Designing a minibinder for a CheY-like receiver domain

Target, a CheY-like response regulator receiver domain from Anaeromyxobacter: METAGNVVRRVILVEDDPGMREAIRALLVRVGYQVAPAVDGAEAWELLARGPRPAAVLVDLYTPRMTGHDLVARIRRTPRLAVVPIIAMSGERASRDRPAAEAFLEKPFSREQLEWALEQVGAD

Starting binder, 92 residues: SEETERAIQEVIDKLQSMNLEEYPNDLEDLLLNTLQAAMFMKKYGPTRRSKRILRKSIRKLRRLKRELKREGKDEYDDVIDYFISILEEIVA

In silico complex, binder last:
């Protein structure tokens, strides 16, 4: 088990499309993060409820079931998770309803944009 | 169009068959960004933004090829030329 002084920085990645999930996971690994993938908000919630706090949650707002909006709301109303940095992502036709997230990435995004967003939200 | 859709799928298939970790960091970064853009185009169709990302990738691939040539390194020429060609077809 890794110690607190050597905590591996982990991002929970919420994306329902398997190809897009793998592409974004590879970028996160390139930036230097471990990735815990989830297909929807329910799976992501299980990871959050059972594990240590991640360095950030990167979440697609427009999944068809338990949406990224629902997950963000749940994180924010759960006291021990409320401080977890959240980066929201969406496609080009993103809604103007933005959740309580620290940063927003419009897909597709570059490695540089992803790295900058993680830095801005303090995902260390 | 069917030609553009075929080209998008071809790029995805090619990138997924490659071990990108074996490539120089700058080339790997460009190819990962290209893969994300191609996946986006497959799901949502080509958009102005995704085409702009691919046009930027083409310019960076050309720049990288020139830089490697000045260093006497030509082992990536075939793969770089392949991606320049197919990406130009998608953004046309």
């Amino acid at each position: 088990m890794e110690t607190a002084g050597n905590v591996v920085r982990r991002v929970i990645l919420v994306e329902d499309d398997p190809g897009m999930r793998e592409a974004i996971r590879a970028l996160l690994v390139r930036v230097g993060y471990q990735v815990a993938p989830a297909v929807d908000g329910a799976e992501a919630w299980e990871l959050l409820a059972r594990g240590p706090r991640p360095a950030a949650v990167l979440v697609d707002l427009y999944t068809p079931r338990m949406t990224g909006h629902d997950l963000v709301a749940r994180i924010r109303r759960t006291p021990r998770l409320a401080v977890v940095p959240i980066i929201a992502m969406s496609g080009e036709r993103a809604s103007r309803d933005r959740p309580a997230a620290e940063a927003f990435l419009e897909k597709p995004f570059s490695r540089e944009q992803l790295e900058w967003a993680l830095e801005q939200v303090g995902a260390d | 169009s069917e030609e553009t859709e075929r080209a998008i799928q071809e790029v995805i298939d090619k990138l997924q068959s490659m071990n990108l970790e074996e490539y120089p960091n700058d080339l790997e970064d460009l190819l990962l960004n290209t893969l994300q853009a191609a996946m986006f185009m497959k799901k949502y169709g080509p958009t102005r933004r995704s085409k702009r990302i691919l046009r930027k990738s083409i310019r960076k691939l050309r720049r990288l090829k020139r830089e490697l040539k000045r260093e006497g390194k030509d082992e990536y020429d075939d793969v770089i030329d392949y991606f320049i060609s197919i990406l130009e077809e998608i953004v046309a």

The site on the target combines a helix bearing Gly19, Met20, Ala23, Leu27 and Arg30 with a neighbouring stretch from Glu106 to Glu112. The binder lays its second helix across this surface, while its third helix reaches target Glu106 and Pro108. All structures and outcomes here are computed rather than measured, so every effect on binding is a prediction.

Problem: What does the binder replacement L32T do?

Solution: It is predicted to be harmless. Binder Leu32 rests against target Leu27 and Arg30, and threonine keeps both contacts while adding target Ala26. A smaller side chain seems adequate but brings no advantage, so the starting design stays.

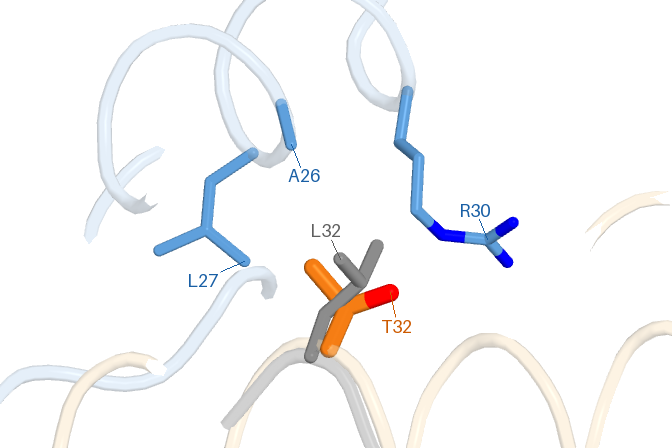
L32T beside target Ala26, Leu27 and Arg30, with the old side chain gray, the new one orange and target residues blue. Each close-up shows one of several predicted models, with close polar atoms joined by dashes; the discussion ignores those that don't recur across predictions.

Problem: How does R49L, in the third helix, fare?

Solution: The modelled interface deteriorates sharply. Binder Arg49 hydrogen-bonds to the backbone of target Glu106 and Pro108, which a leucine side chain cannot do. That loss is a plausible cause, although the mutant cannot be placed reliably on the target.

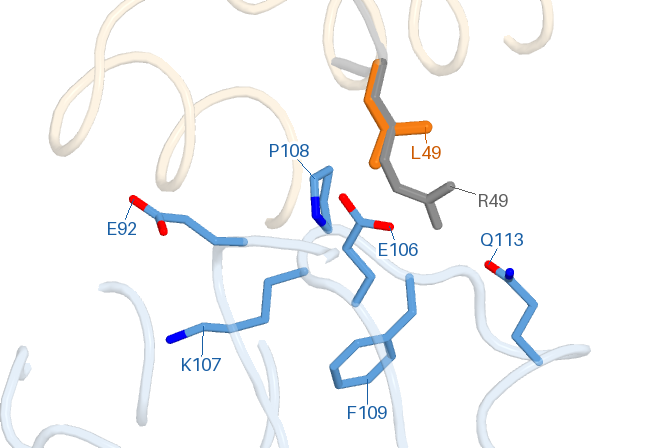
R49L with target Glu106, Lys107, Pro108 and Phe109.

Problem: What follows from N25Y, in the second helix?

Solution: The mutant is predicted to bind much more tightly and becomes the best design so far. Binder Tyr25 keeps the backbone hydrogen bond to target Arg30 and also lies against that residue. An aromatic ring pairs well with arginine's flat charged group, which may explain the gain.

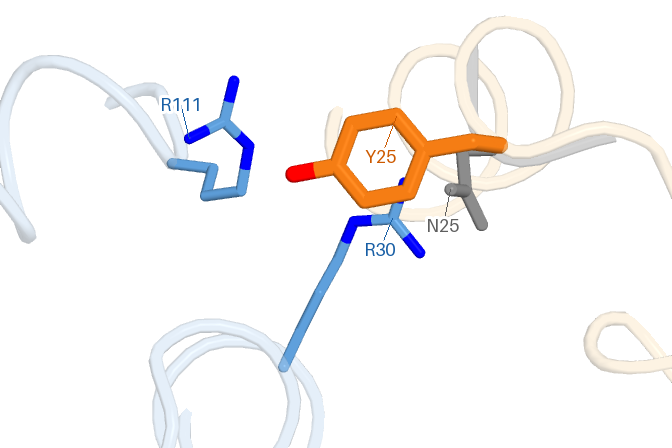
N25Y with target Arg30 and Arg111.

Problem: With binder Tyr25 in place, what do D29E, F40V and S50M do together?

Solution: The modelled interface is about as good as before, and the set is not kept. Binder Glu29 retains the salt bridge to target Arg111, loses the one to Arg30 and sits near the target's like-charged Glu112. Binder Val40 touches only target Lys107, where phenylalanine also reached Met20, Gly91 and Pro108. Binder Met50, like serine, contacts target Pro108. These contacts do not explain why the losses are tolerated.

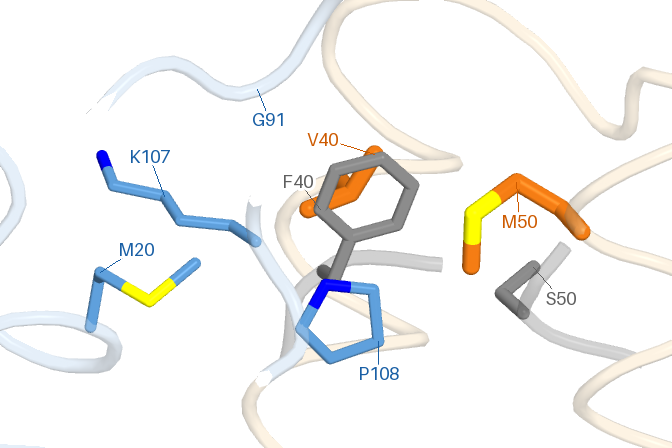
F40V and S50M with target Met20, Gly91, Lys107 and Pro108.

Problem: What does F40M do alone?

Solution: Weaker binding is predicted. Binder Met40 still meets target Met20, Gly91 and Lys107, but trades Pro108 for Glu92. Binder Arg49 also loses its hydrogen bond to target Pro108. Since the valine mutant shares these losses without a penalty, they are at most a partial explanation.

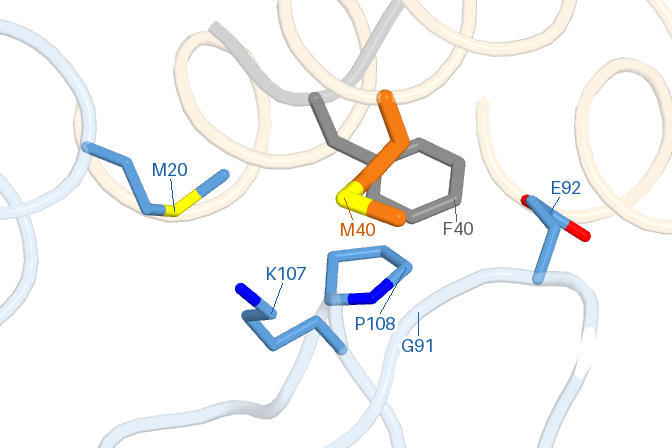
F40M with target Met20, Gly91, Glu92, Lys107 and Pro108.

Problem: E28D shortens an acidic side chain. What is the result?

Solution: It is predicted to be very harmful. Binder Asp28 keeps glutamate's contact and salt bridge with target Arg30, while binder Gln36 loses touch with target Met20. The shorter reach may shift the helix, but the contacts hardly account for so large an effect.

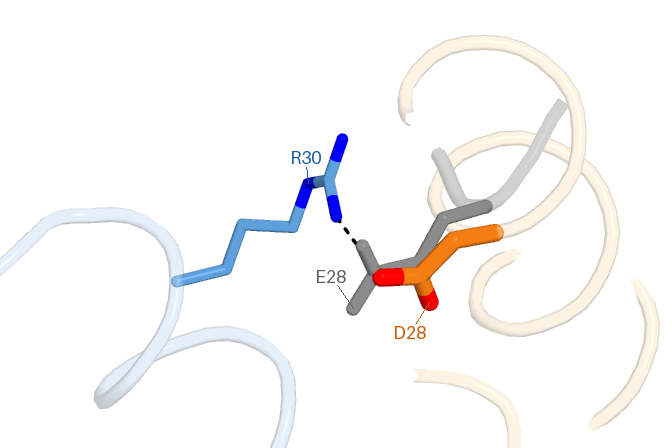
E28D with target Arg30.

Problem: How does the combination of D29W, A37L and M39L fare?

Solution: Binding is predicted to be far weaker, and the mutant's position on the target is uncertain. Tryptophan removes the charge with which binder Asp29 bridges target Arg30 and Arg111. Binder Leu37 adds bulk where alanine met target Pro108, and binder Leu39 alters the side chain facing target Gly19 and Met20. No single replacement can be blamed.

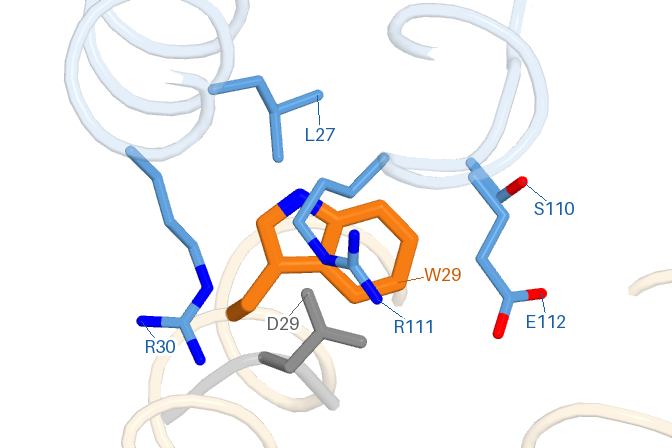
D29W, laid onto the earlier design's pose, with target Leu27, Arg30, Ser110, Arg111 and Glu112.

Problem: What is the effect of L32M?

Solution: The modelled interface deteriorates. Binder Met32 keeps leucine's contacts with target Leu27 and Arg30 and adds Ala26, just as the tolerated threonine does. The contacts therefore do not explain the difference, though ordering a long, flexible side chain may carry a cost.

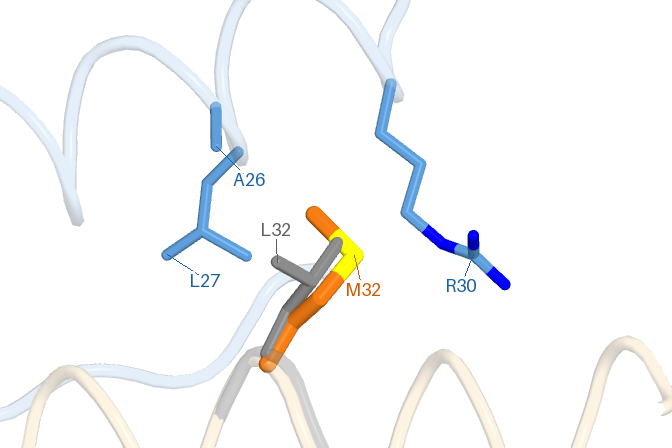
L32M with target Ala26, Leu27 and Arg30.

Problem: What does D29E do by itself?

Solution: This mutant is predicted to bind much more weakly. Binder Glu29 forms salt bridges with target Arg30 and Arg111, as aspartate does, so the contacts offer no clear cause. The extra length may fit poorly, in a way that the accompanying F40V and S50M offset in the earlier mutant.

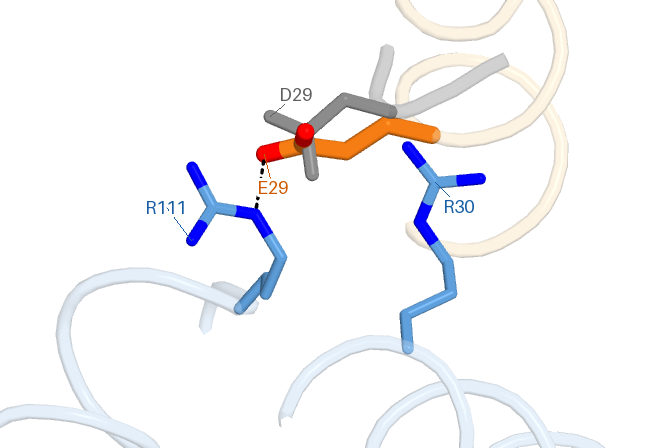
D29E with target Arg30 and Arg111.

Problem: What happens when Y25N, N33W and F40M are combined?

Solution: The modelled interface improves, and all three enter the best design so far. Binder Asn33 touched only target Ser110, whereas tryptophan spreads over Pro108 and Phe109 too. Binder Asn25 hydrogen-bonds to target Arg30, and binder Met40 meets target Gly91, Glu92 and Lys107. Earlier comparisons favor tyrosine at 25 and phenylalanine at 40, so the tryptophan's broad nonpolar contact is the likeliest source of the gain, but no mutant isolates it.

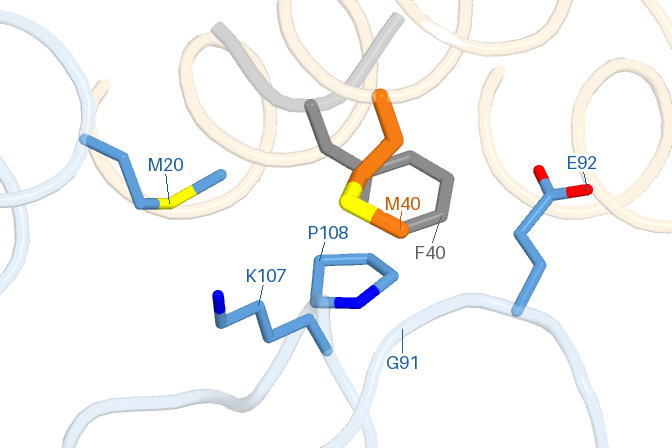
F40M with target Met20, Gly91, Glu92, Lys107 and Pro108.

Problem: On this new background, what does M39L do?

Solution: It is predicted to be helpful and is carried forward. Binder Leu39 covers target Gly19 and Met20, as methionine did, and binder Arg49 gains a hydrogen bond to the backbone of target Lys107. The less flexible leucine may sit more snugly against the target helix.

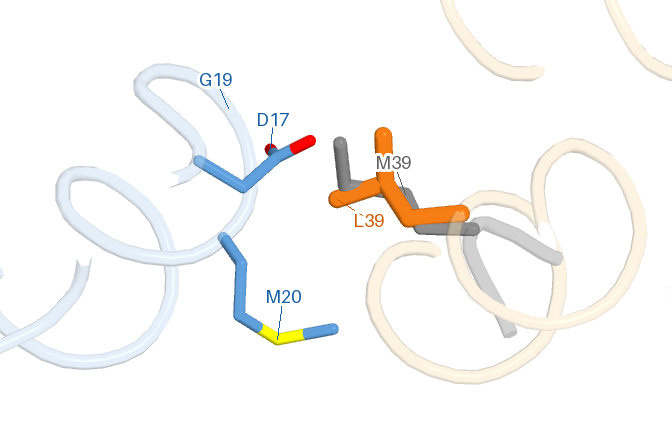
M39L with target Asp17, Gly19 and Met20.

Problem: How does Q36N compare with the best design so far?

Solution: Predicted binding is far weaker. Binder Gln36 lies against target Met20 and Pro108 and hydrogen-bonds to the backbone of target Phe109. Asparagine only grazes its surroundings and loses that bond, probably because its amide falls short.

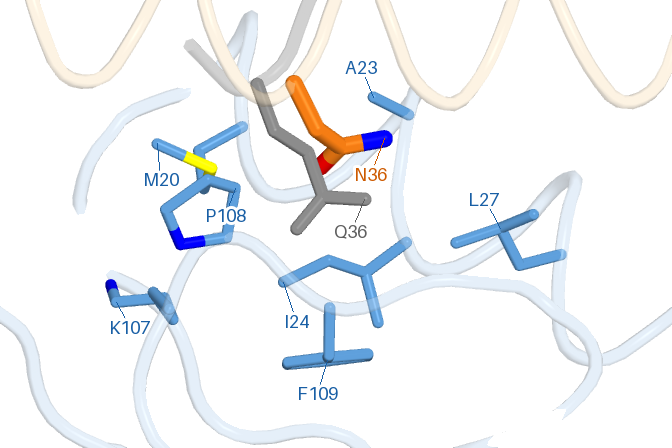
Q36N with target Met20, Ala23, Ile24, Leu27, Pro108 and Phe109.

Problem: What does Q36Y do at the same position?

Solution: The modelled interface deteriorates greatly. Binder Tyr36 keeps a hydrogen bond to the backbone of target Phe109 and reaches target Ile24 and Leu27. However, binder Trp33 shifts off target Pro108, and binder Leu35 leaves target Ala23. The ring appears to gain its contacts by displacing its neighbours.

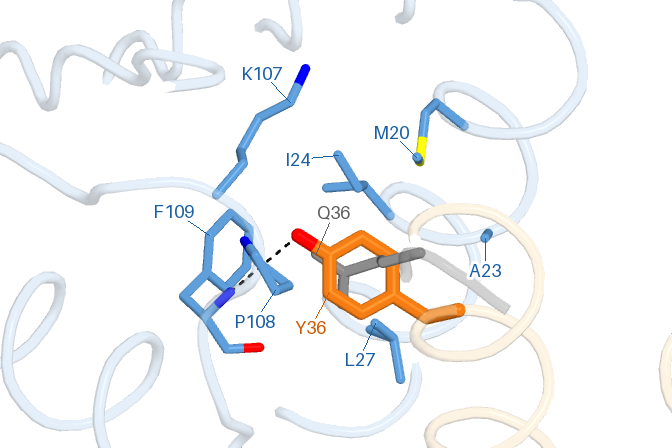
Q36Y with target Met20, Ala23, Ile24, Leu27, Pro108 and Phe109.

Problem: What follows from N25M?

Solution: Predicted binding is essentially unchanged, so binder Asn25 stays. Methionine gives up the side-chain hydrogen bond to target Arg30 but keeps the backbone bond and close contact. This suggests that the amide is dispensable, and that methionine does not supply what tyrosine's ring did in the earlier background.

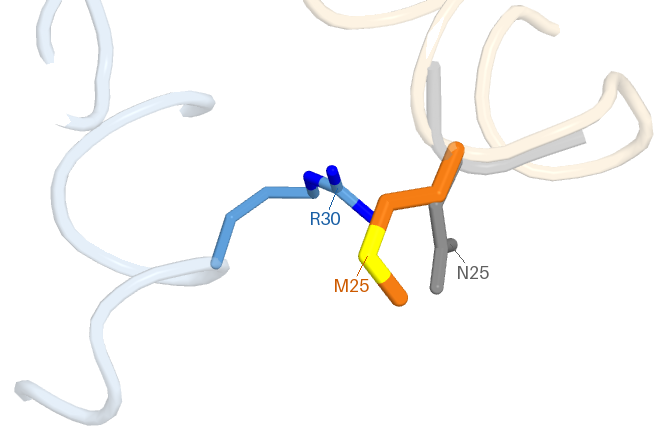
N25M with target Arg30.

Problem: How does E28H fare?

Solution: The replacement is predicted to be strongly harmful. Binder His28 still touches target Arg30, but a hydrogen bond takes the place of glutamate's salt bridge. A mostly neutral ring is probably a poor substitute for a negative charge beside this arginine.

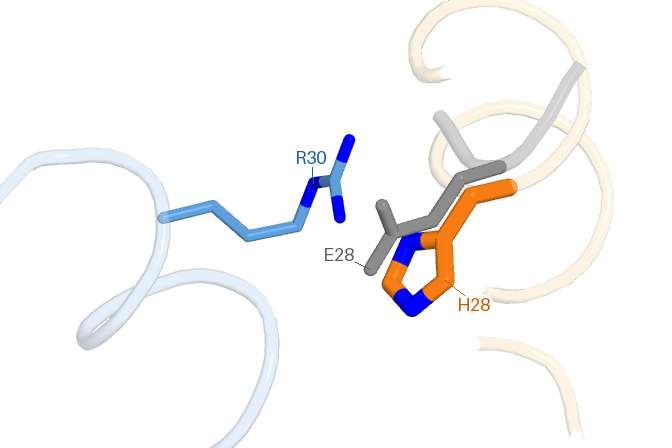
E28H with target Arg30.

Problem: What do Q16Y, N25S and E28D do together?

Solution: As a set they are predicted to be harmless, and the best design so far stands. Binder Tyr16, like glutamine, only brushes target Gly19. Binder Ser25 loses steady contact with target Arg30, while binder Asp28 keeps its salt bridge there. That arginine also loses its bridge to binder Asp29 and gains one to binder Glu21. This rearrangement may be why E28D is tolerated here.

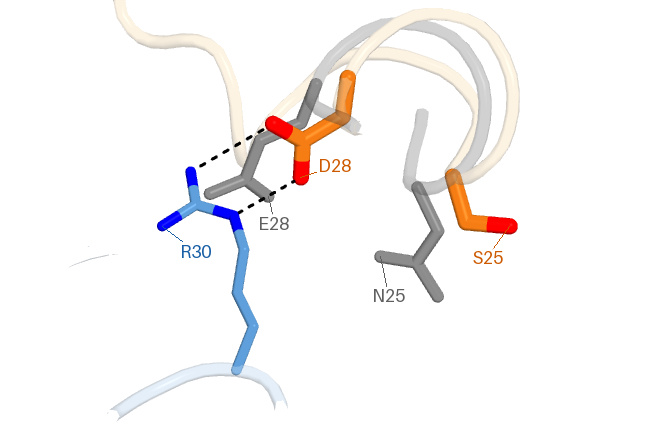
E28D and N25S with target Arg30.

Problem: What is the effect of D29L?

Solution: The modelled interface deteriorates severely. Binder Leu29 touches target Arg30 and Arg111 but cannot form aspartate's salt bridges, and binder Asn25 and Glu28 both lose contacts with target Arg30. The two arginines seem to need a charged partner here.

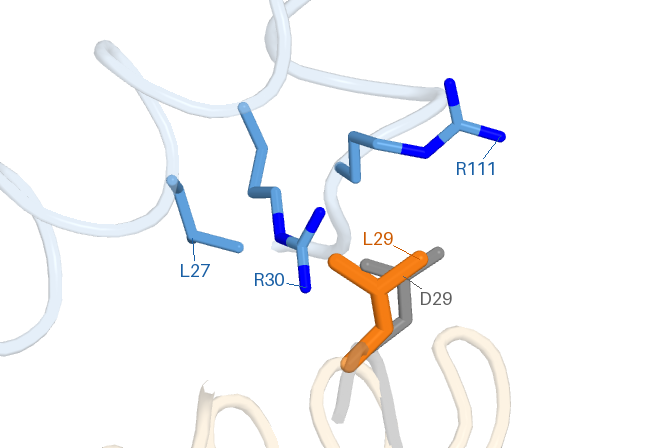
D29L with target Leu27, Arg30 and Arg111.

The best design overall carries N33W, M39L and F40M, with position 25 back at asparagine. Its modelled interface is confident, and it is predicted to bind much more tightly than the start.

Its sequence: SEETERAIQEVIDKLQSMNLEEYPNDLEDLLLWTLQAALMMKKYGPTRRSKRILRKSIRKLRRLKRELKREGKDEYDDVIDYFISILEEIVA

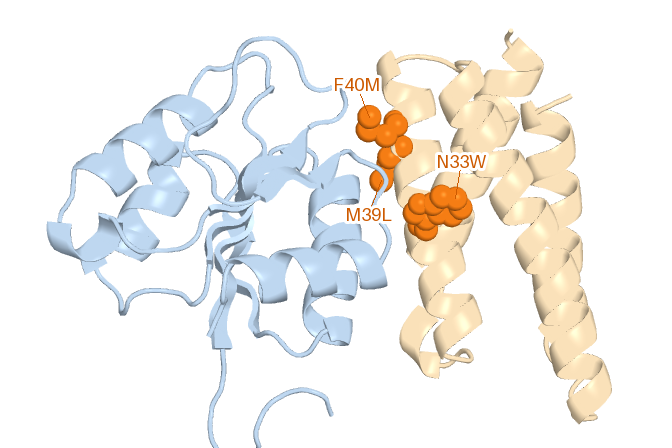
The whole final complex, with the target pale blue, the binder pale orange and the side chains from N33W, M39L and F40M as orange spheres.

The predictions favor a binder that meets the target's arginines with acids of particular lengths: glutamate at binder position 28 for target Arg30, and aspartate at 29 for both Arg30 and Arg111. Tyrosine at binder position 25 also suits target Arg30, although it is untested alongside binder Trp33. Along the target's 106 to 109 stretch, the predictions favor hydrogen bonds to the backbone from binder Gln36 and Arg49.

Nonpolar side chains complete the interface. Leucine is favored at binder position 39, over target Gly19 and Met20, and probably tryptophan at 33, over target Pro108 and Phe109. Binder position 32 accepts leucine or threonine. At 40, phenylalanine beats methionine in the only direct comparison, even though the best design carries methionine. The predictions argue against removing the charge at 28 or 29, changing either acid's length on its own, shortening or enlarging binder Gln36, and placing leucine at 49 or methionine at 32.